Interviewer: The target is a bacterial hydrogenase maturation protease: MENRLSKIFVVGIGNDYRWDDAAGRIVARRLKTGAPLSTEIFEETGEGTSLLEAWRGAEDVFLIDAVQSGAPPGTVHRIDVSTQPLPASLFRHSTHAFGIAEAVELARVLHQLPPRLIIYGIEGERFDAGVGLSPAVEKAVAEVEARLREEIIKKG

The starting design is a 65-residue minibinder: HDEEDEDDAERLERVEKVVERIEKVAARKLRDDDDLSPDEKEKRIKEFRRKIRRLVRRNKRKRRE

In silico complex, binder last:
């Protein structure tokens, strides 16, 4: 039985064929196994117009994506963009013309941000063509999965 | 003096600045994409602008309810 208008959305963002850029999608896939039915879990490429449409009406949104900020690989960032700005520089690896940072910026000026939008950024090491995760990112994926399961339970 | 009109004008200006910057960045990234044909680049830029205009127009309509 599906909950079509769930209050909690989880969106795993990335590209499975760009090494660590798969991190967010892998977290989402892991969460789909055993997740409460009240939570909707999606996988997306990170294209911003799709994100703007996807989170309409959601109360809590968790996005998971790889980032490249200069921190050590595997560093986990948790950013609540409903109360603070999202640095676009976190997503310098992105190939999207209109990505997460731009979608958040536009949603804010249009007053279309969800009441709570959390971004879990996983610092990646490799973004070239290929399949797999670097060891540090693989460990961070497990950490973010565990943290999200806890956050979802607290919201429920 | 109508404070709502002044607030609306300031908000619209901020929206226009954000939209303009986003469109410039998107166009540059699409232009630089070696995997897309010129026709596909044009189609994606046109579609992107249409989507953005729809979101902005929807926002204006909602405010005037």
């Amino acid at each position: 039985m599906e909950n079509r208008l769930s209050k909690i959305f989880v969106v795993g963002i990335g590209n499975d064929y760009r090494w660590d850029d798969a991190a967010g999608r892998i977290v989402a896939r892991r969460l789909k196994t055993g997740a409460p039915l009240s939570t909707e879990i999606f996988e997306e490429t990170g294209e911003g117009t799709s994100l703007l449409e996807a989170w309409r009406g959601a109360e809590d949104v968790f996005l998971i994506d790889a980032v490249q900020s200069g921190a050590p690989p595997g560093t986990v960032h948790r950013i609540d963009v409903s109360t603070q700005p999202l640095p676009a520089s976190l997503f310098r690896h992105s190939t999207h013309a209109f990505g997460i940072a731009e979608a958040v910026e536009l949603a804010r000026v249009l007053h279309q941000l969800p009441p709570r939008l959390i971004i879990y950024g996983i610092e990646g090491e490799r973004f070239d063509a290929g399949v797999g995760l670097s060891p540090a990112v693989e460990k961070a994926v497990a950490e973010v999965e565990a943290r999200l399961r806890e956050e979802i339970i607290k919201k429920g | 003096h109508d404070e709502e009109d002044e607030d609306d004008a300031e908000r619209l200006e901020r929206v226009e600045k954000v939209v303009e910057r986003i469109e410039k960045v998107a166009a540059r990234k699409l232009r630089d994409d070696d995997d897309l044909s010129p026709d596909e680049k044009e189609k994606r830029i046109k579609e992107f602008r249409r989507k953005i205009r729809r979101l902005v127009r929807r926002n204006k309509r909602k405010r005037r309810e």

How does it sit?

Designer: It has no reliably predicted position on the target. All structures and outcomes here come from calculation, not experiment.

Interviewer: The first step is F48I, in the binder's second helix.

Designer: F48 has no settled contacts to lose. The mutation brings a large predicted gain and is kept. I48 rests against target F98, where a compact hydrophobic side chain may fit better than a ring.

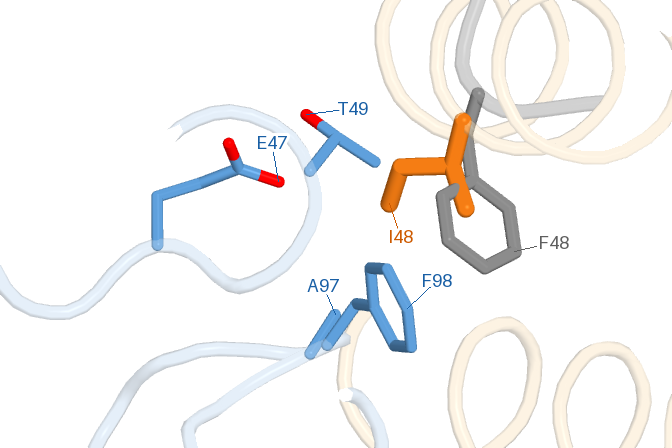
F48I near target E47, T49, A97 and F98, with the old side chain gray, the new one orange and target residues blue. Dashes in these pictures mark polar contacts in a single prediction; only those that persist from model to model count as bonds in the text.

Interviewer: What about V18I with R54S?

Designer: V18, in the first helix, touches target E105 and V109; R54, in the second, has no regular partner. The calculation strongly disfavors the pair, so it is dropped. The pose becomes uncertain, perhaps through crowding at 18, though neither mutation is isolated.

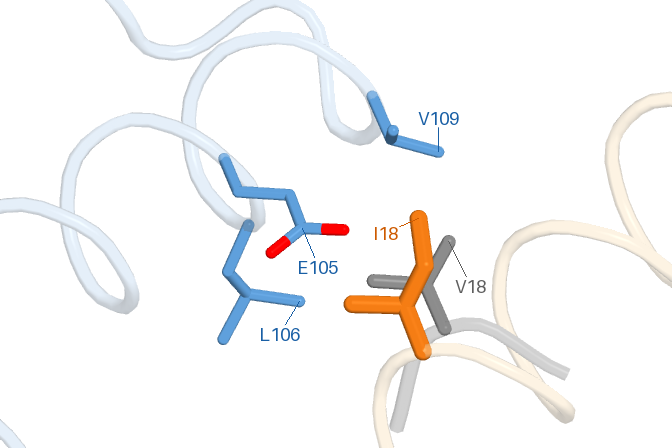
V18I beside target E105, L106 and V109.

Interviewer: And V15D?

Designer: V15, in the first helix, lies against target V109 and L110. This variant is less likely to bind, by the model, and valine stays. Aspartate reaches only V109, and nearby packing shifts. A charge probably suits this hydrophobic patch poorly.

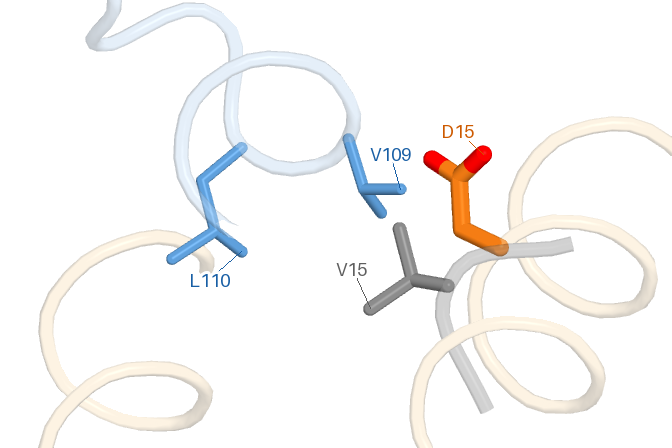
V15D beside target V109 and L110.

Interviewer: Next come R11K, R14P and L30Y, all in the first helix.

Designer: R11 hydrogen-bonds to target H111, R14 touches target V109, and L30 meets target A97. The prediction hardly moves, so none is retained. Y30 still meets A97, but K11 and P14 lack steady contacts, and binder K29 loses its salt bridge. New packing by binder L12 and L55 may compensate.

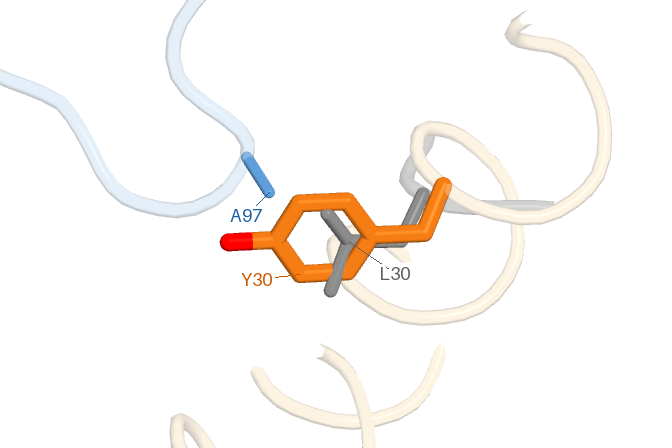
L30Y beside target A97.

Interviewer: What does R58Q do?

Designer: R58, in the second helix, forms a salt bridge with target E53 but sits near the positive target R56. The calculation is indifferent, and arginine remains. Glutamine just grazes R56, so losing an attraction and a repulsion may cancel out.

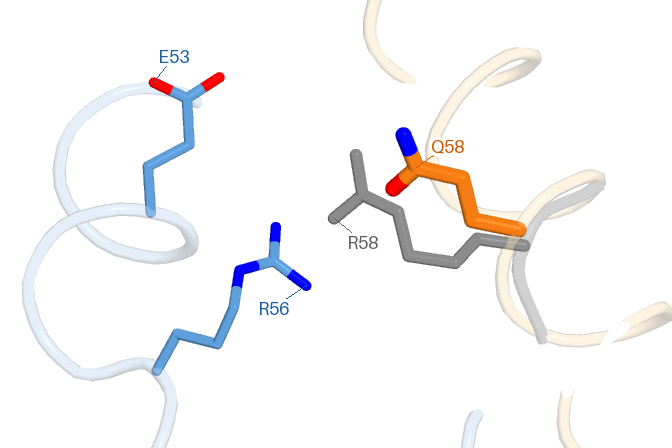
R58Q beside target E53 and R56.

Interviewer: How about I22V with A26L?

Designer: Along the first helix, I22 contacts target F98, E102 and L106, and A26 contacts target A97. The predicted loss is large, and both are discarded. No dependable pose remains. Valine might leave a gap, or leucine might lack room.

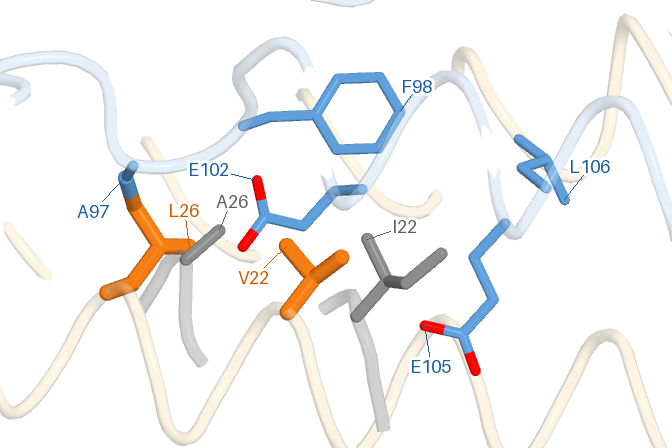
I22V and A26L near target A97, F98, E102, E105 and L106.

Interviewer: Back at binder position 15, what about V15F?

Designer: Again valine starts against target V109 and L110. A much weaker binder is expected, so V15 stays. The model cannot place this variant reliably, suggesting that the spot needs a small side chain as well as a nonpolar one.

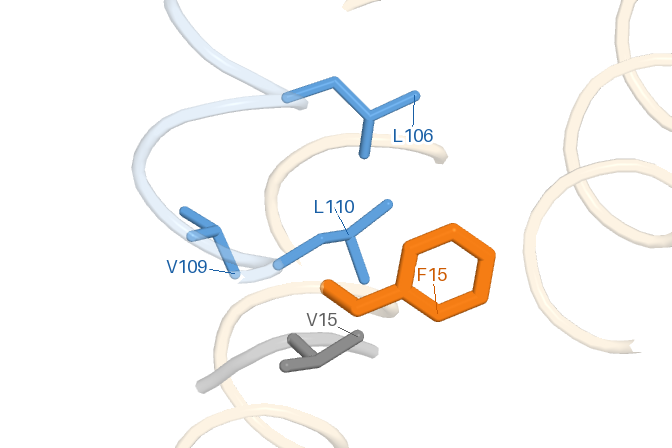
V15F beside target L106, V109 and L110.

Interviewer: Then K29R with N59Y?

Designer: K29, in the first helix, hydrogen-bonds to the target's H96 backbone, touches A97 and forms a salt bridge with E102. N59, in the second, touches target L110 and bonds to its backbone. The calculation favors the pair, making this the best design so far. R29 adds a bond to the A97 backbone, while Y59 keeps only the packing. Arginine's extra hydrogen-bond donors or tyrosine's broad surface could be responsible.

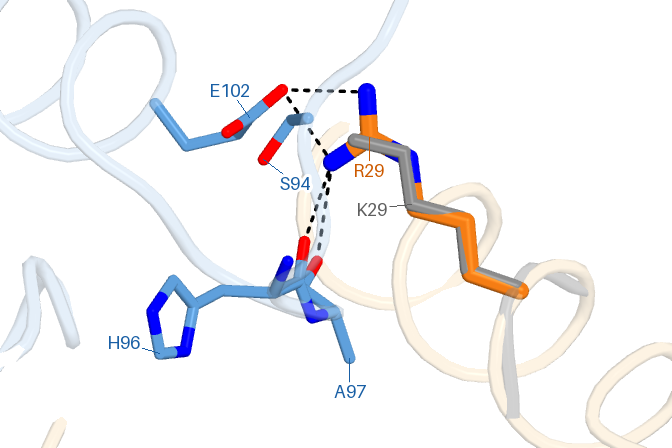
K29R beside target S94, H96, A97 and E102.

Interviewer: What follows from Y59K?

Designer: Y59 leans on target L110. Replacing it is a predicted loss, so tyrosine stays. Lysine touches L110 and restores the backbone bond, which suggests that covering this leucine matters more than that bond.

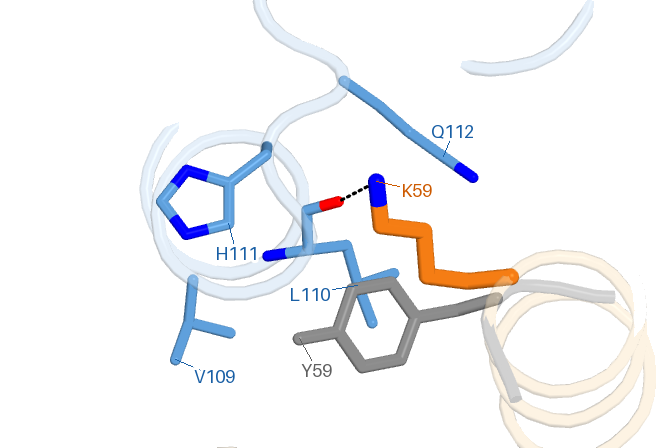
Y59K near target V109, L110, H111 and Q112.

Interviewer: Now R29K, K51L and I52F.

Designer: R29 holds target H96, A97 and E102. In the second helix, K51 touches target T49 and I52 touches target L106. By the model, binding becomes far less likely, and the set is dropped. The pose is unresolved. Since lysine at 29 was compatible with a pose earlier, suspicion falls on 51 or 52.

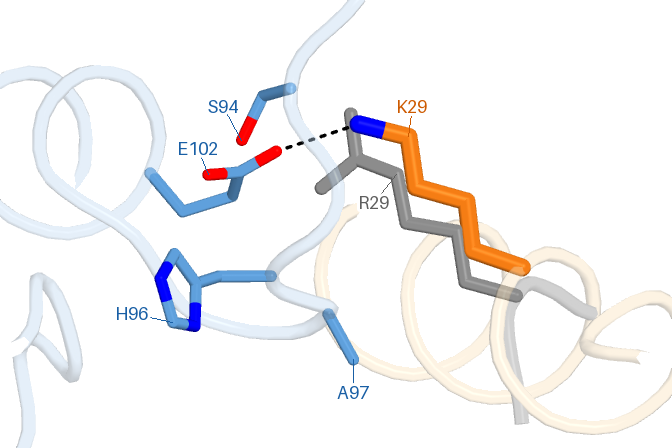
R29K beside target S94, H96, A97 and E102.

Interviewer: What about R11Q, L55A, R58L and Y59E?

Designer: R11 now only brushes target H111. In the second helix, L55 meets target L52, R58 pairs with target E53, and Y59 covers target L110. This combination is disfavored by the calculation and set aside. Q11 bonds to the target's H111 and V109 backbone, A55's backbone bonds to target Q112, and E59 still touches L110, but L58 makes little contact. Reduced hydrophobic surface at 55 and 59 may outweigh the new bonds.

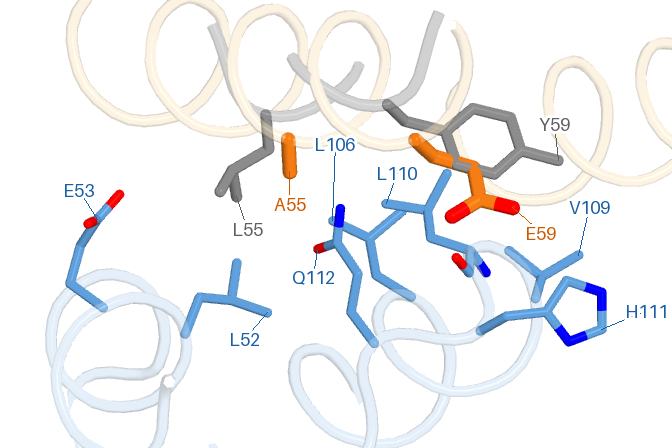
Y59E and L55A near target L52, E53, L106, V109, L110, H111 and Q112.

Interviewer: And R11Q with L30I and K62E?

Designer: R11 skims target H111, L30 touches target A97, and K62, in the second helix, has no lasting partner. A stronger binder is expected, and all three carry forward. Q11 makes the same bonds as in the previous step, I30 stays on A97, and E62 forms a salt bridge with target R56. That charge match plausibly helps, though its share is unknown.

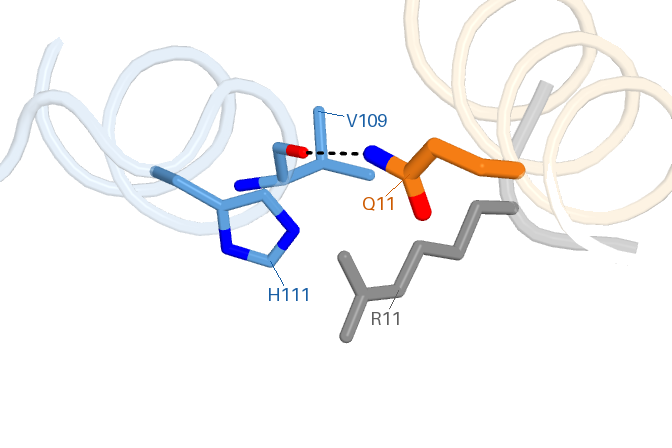
R11Q beside target V109 and H111.

Interviewer: What about R54A?

Designer: R54 has no consistent target contact. The prediction is essentially unchanged, and the mutation is not adopted. Alanine has no partner either. This tolerance hints that V18I caused the earlier loss, although serine is not alanine.

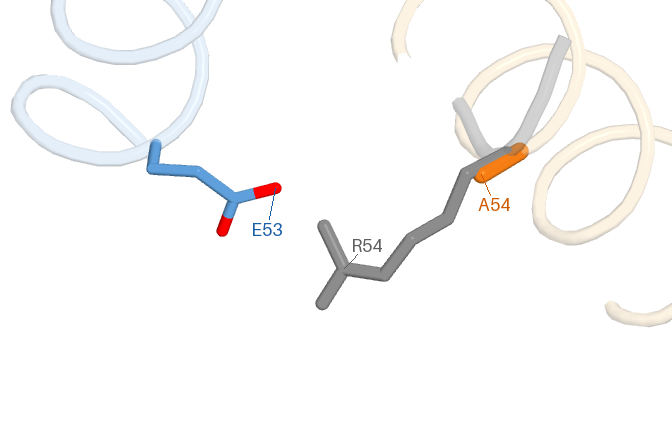
R54A near target E53.

Interviewer: Next, A26Y, I48F and I52W?

Designer: A26 sits against target A97, I48 lightly touches target F98, and I52 now rests on F98 too. The calculation heavily disfavors these, so none is kept. No clear pose emerges. The added rings probably overfill the space, and the starting design also had F48.

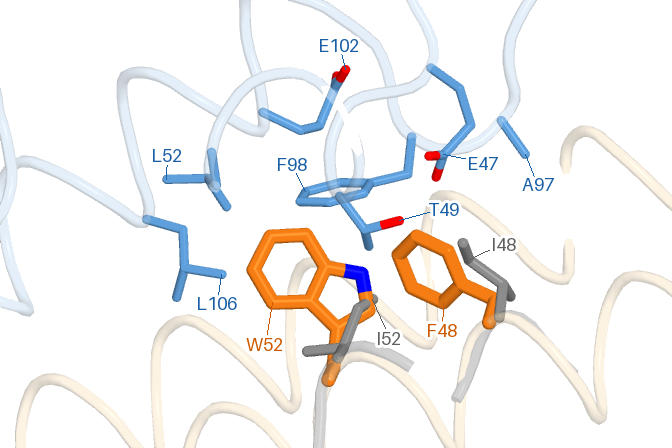
I48F and I52W, laid onto the earlier design's pose, near target E47, T49, L52, A97, F98, E102 and L106.

Interviewer: How do I22L, K51R, L55I and E65Q fare?

Designer: I22 contacts target F98, E102, E105 and L106. K51 and L55 both touch target T49, while E65, at the binder's tip, has no fixed partner. Together they give a predicted gain and become the best design so far. R51 adds a salt bridge to target E47, and I55 reaches target L52 as well as T49. L22 gives up E105, and Q65 stays free. The new charge pair and broader packing are plausible contributors.

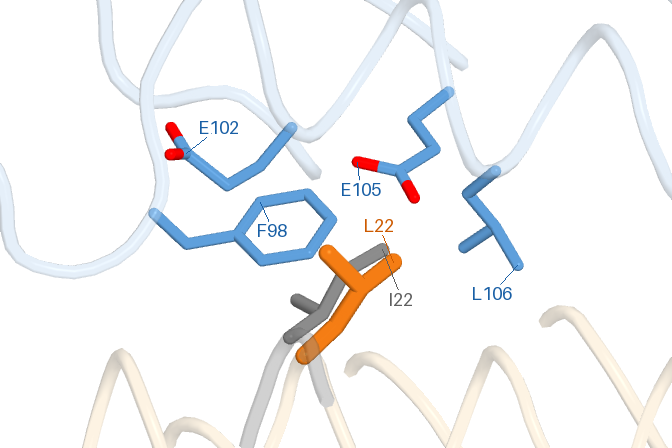
I22L beside target F98, E102, E105 and L106.

Interviewer: And V15L, R29G and I52T?

Designer: V15 touches target V109 and L110, R29 holds target A97 and E102, and I52 meets target F98. The variant is far less likely to bind, by the model, and is dropped. Its placement is uncertain. Crowding at 15, a missing salt bridge at 29 or polarity at 52 could each contribute.

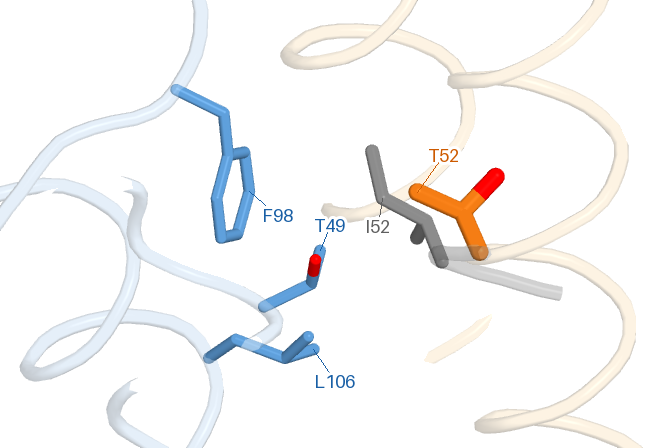
I52T, laid onto the earlier design's pose, near target T49, F98 and L106.

Interviewer: Which design is best overall?

Designer: The one completed by I22L, K51R, L55I and E65Q: HDEEDEDDAEQLERVEKVVERLEKVAARRIRDDDDLSPDEKEKRIKEIRRRIRRIVRRYKRERRQ

It is expected to be a far stronger binder than the start, with a confidently modelled interface.

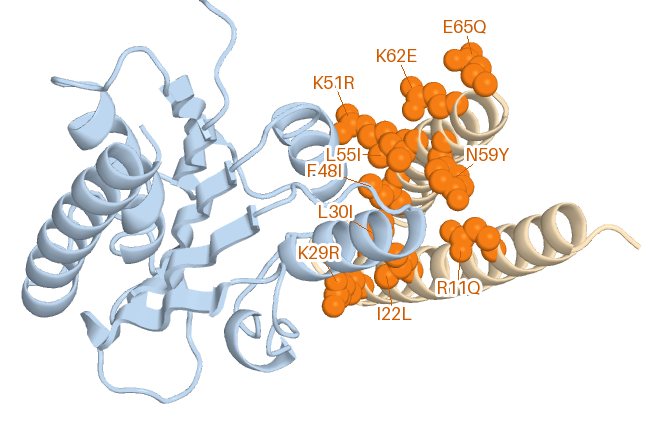
The final complex, target pale blue and binder pale orange, with side chains that differ from the start as orange spheres.

Interviewer: What does this target want from a binder?

Designer: The predictions favor two helices with closely fitted hydrophobic side chains. Binder L22, I48 and I52 gather on target F98, while V15, V18 and Y59 cover target V109 and L110. Binder A26 and I30 meet target A97, and I55 spans target T49 and L52.

Around these, they favor complementary charges: binder R21, R29 and R51 pair with target E105, E102 and E47 respectively, and binder E62 with target R56. Binder Q11 and R29 also bond to the target's backbone. Positions 54 and 58 appear more forgiving.

They disfavor charge or bulk at binder 15, phenylalanine at 48 and lysine at 59. Enlarging 18, 26 or 52 also looks risky, though that evidence comes only from combined mutations.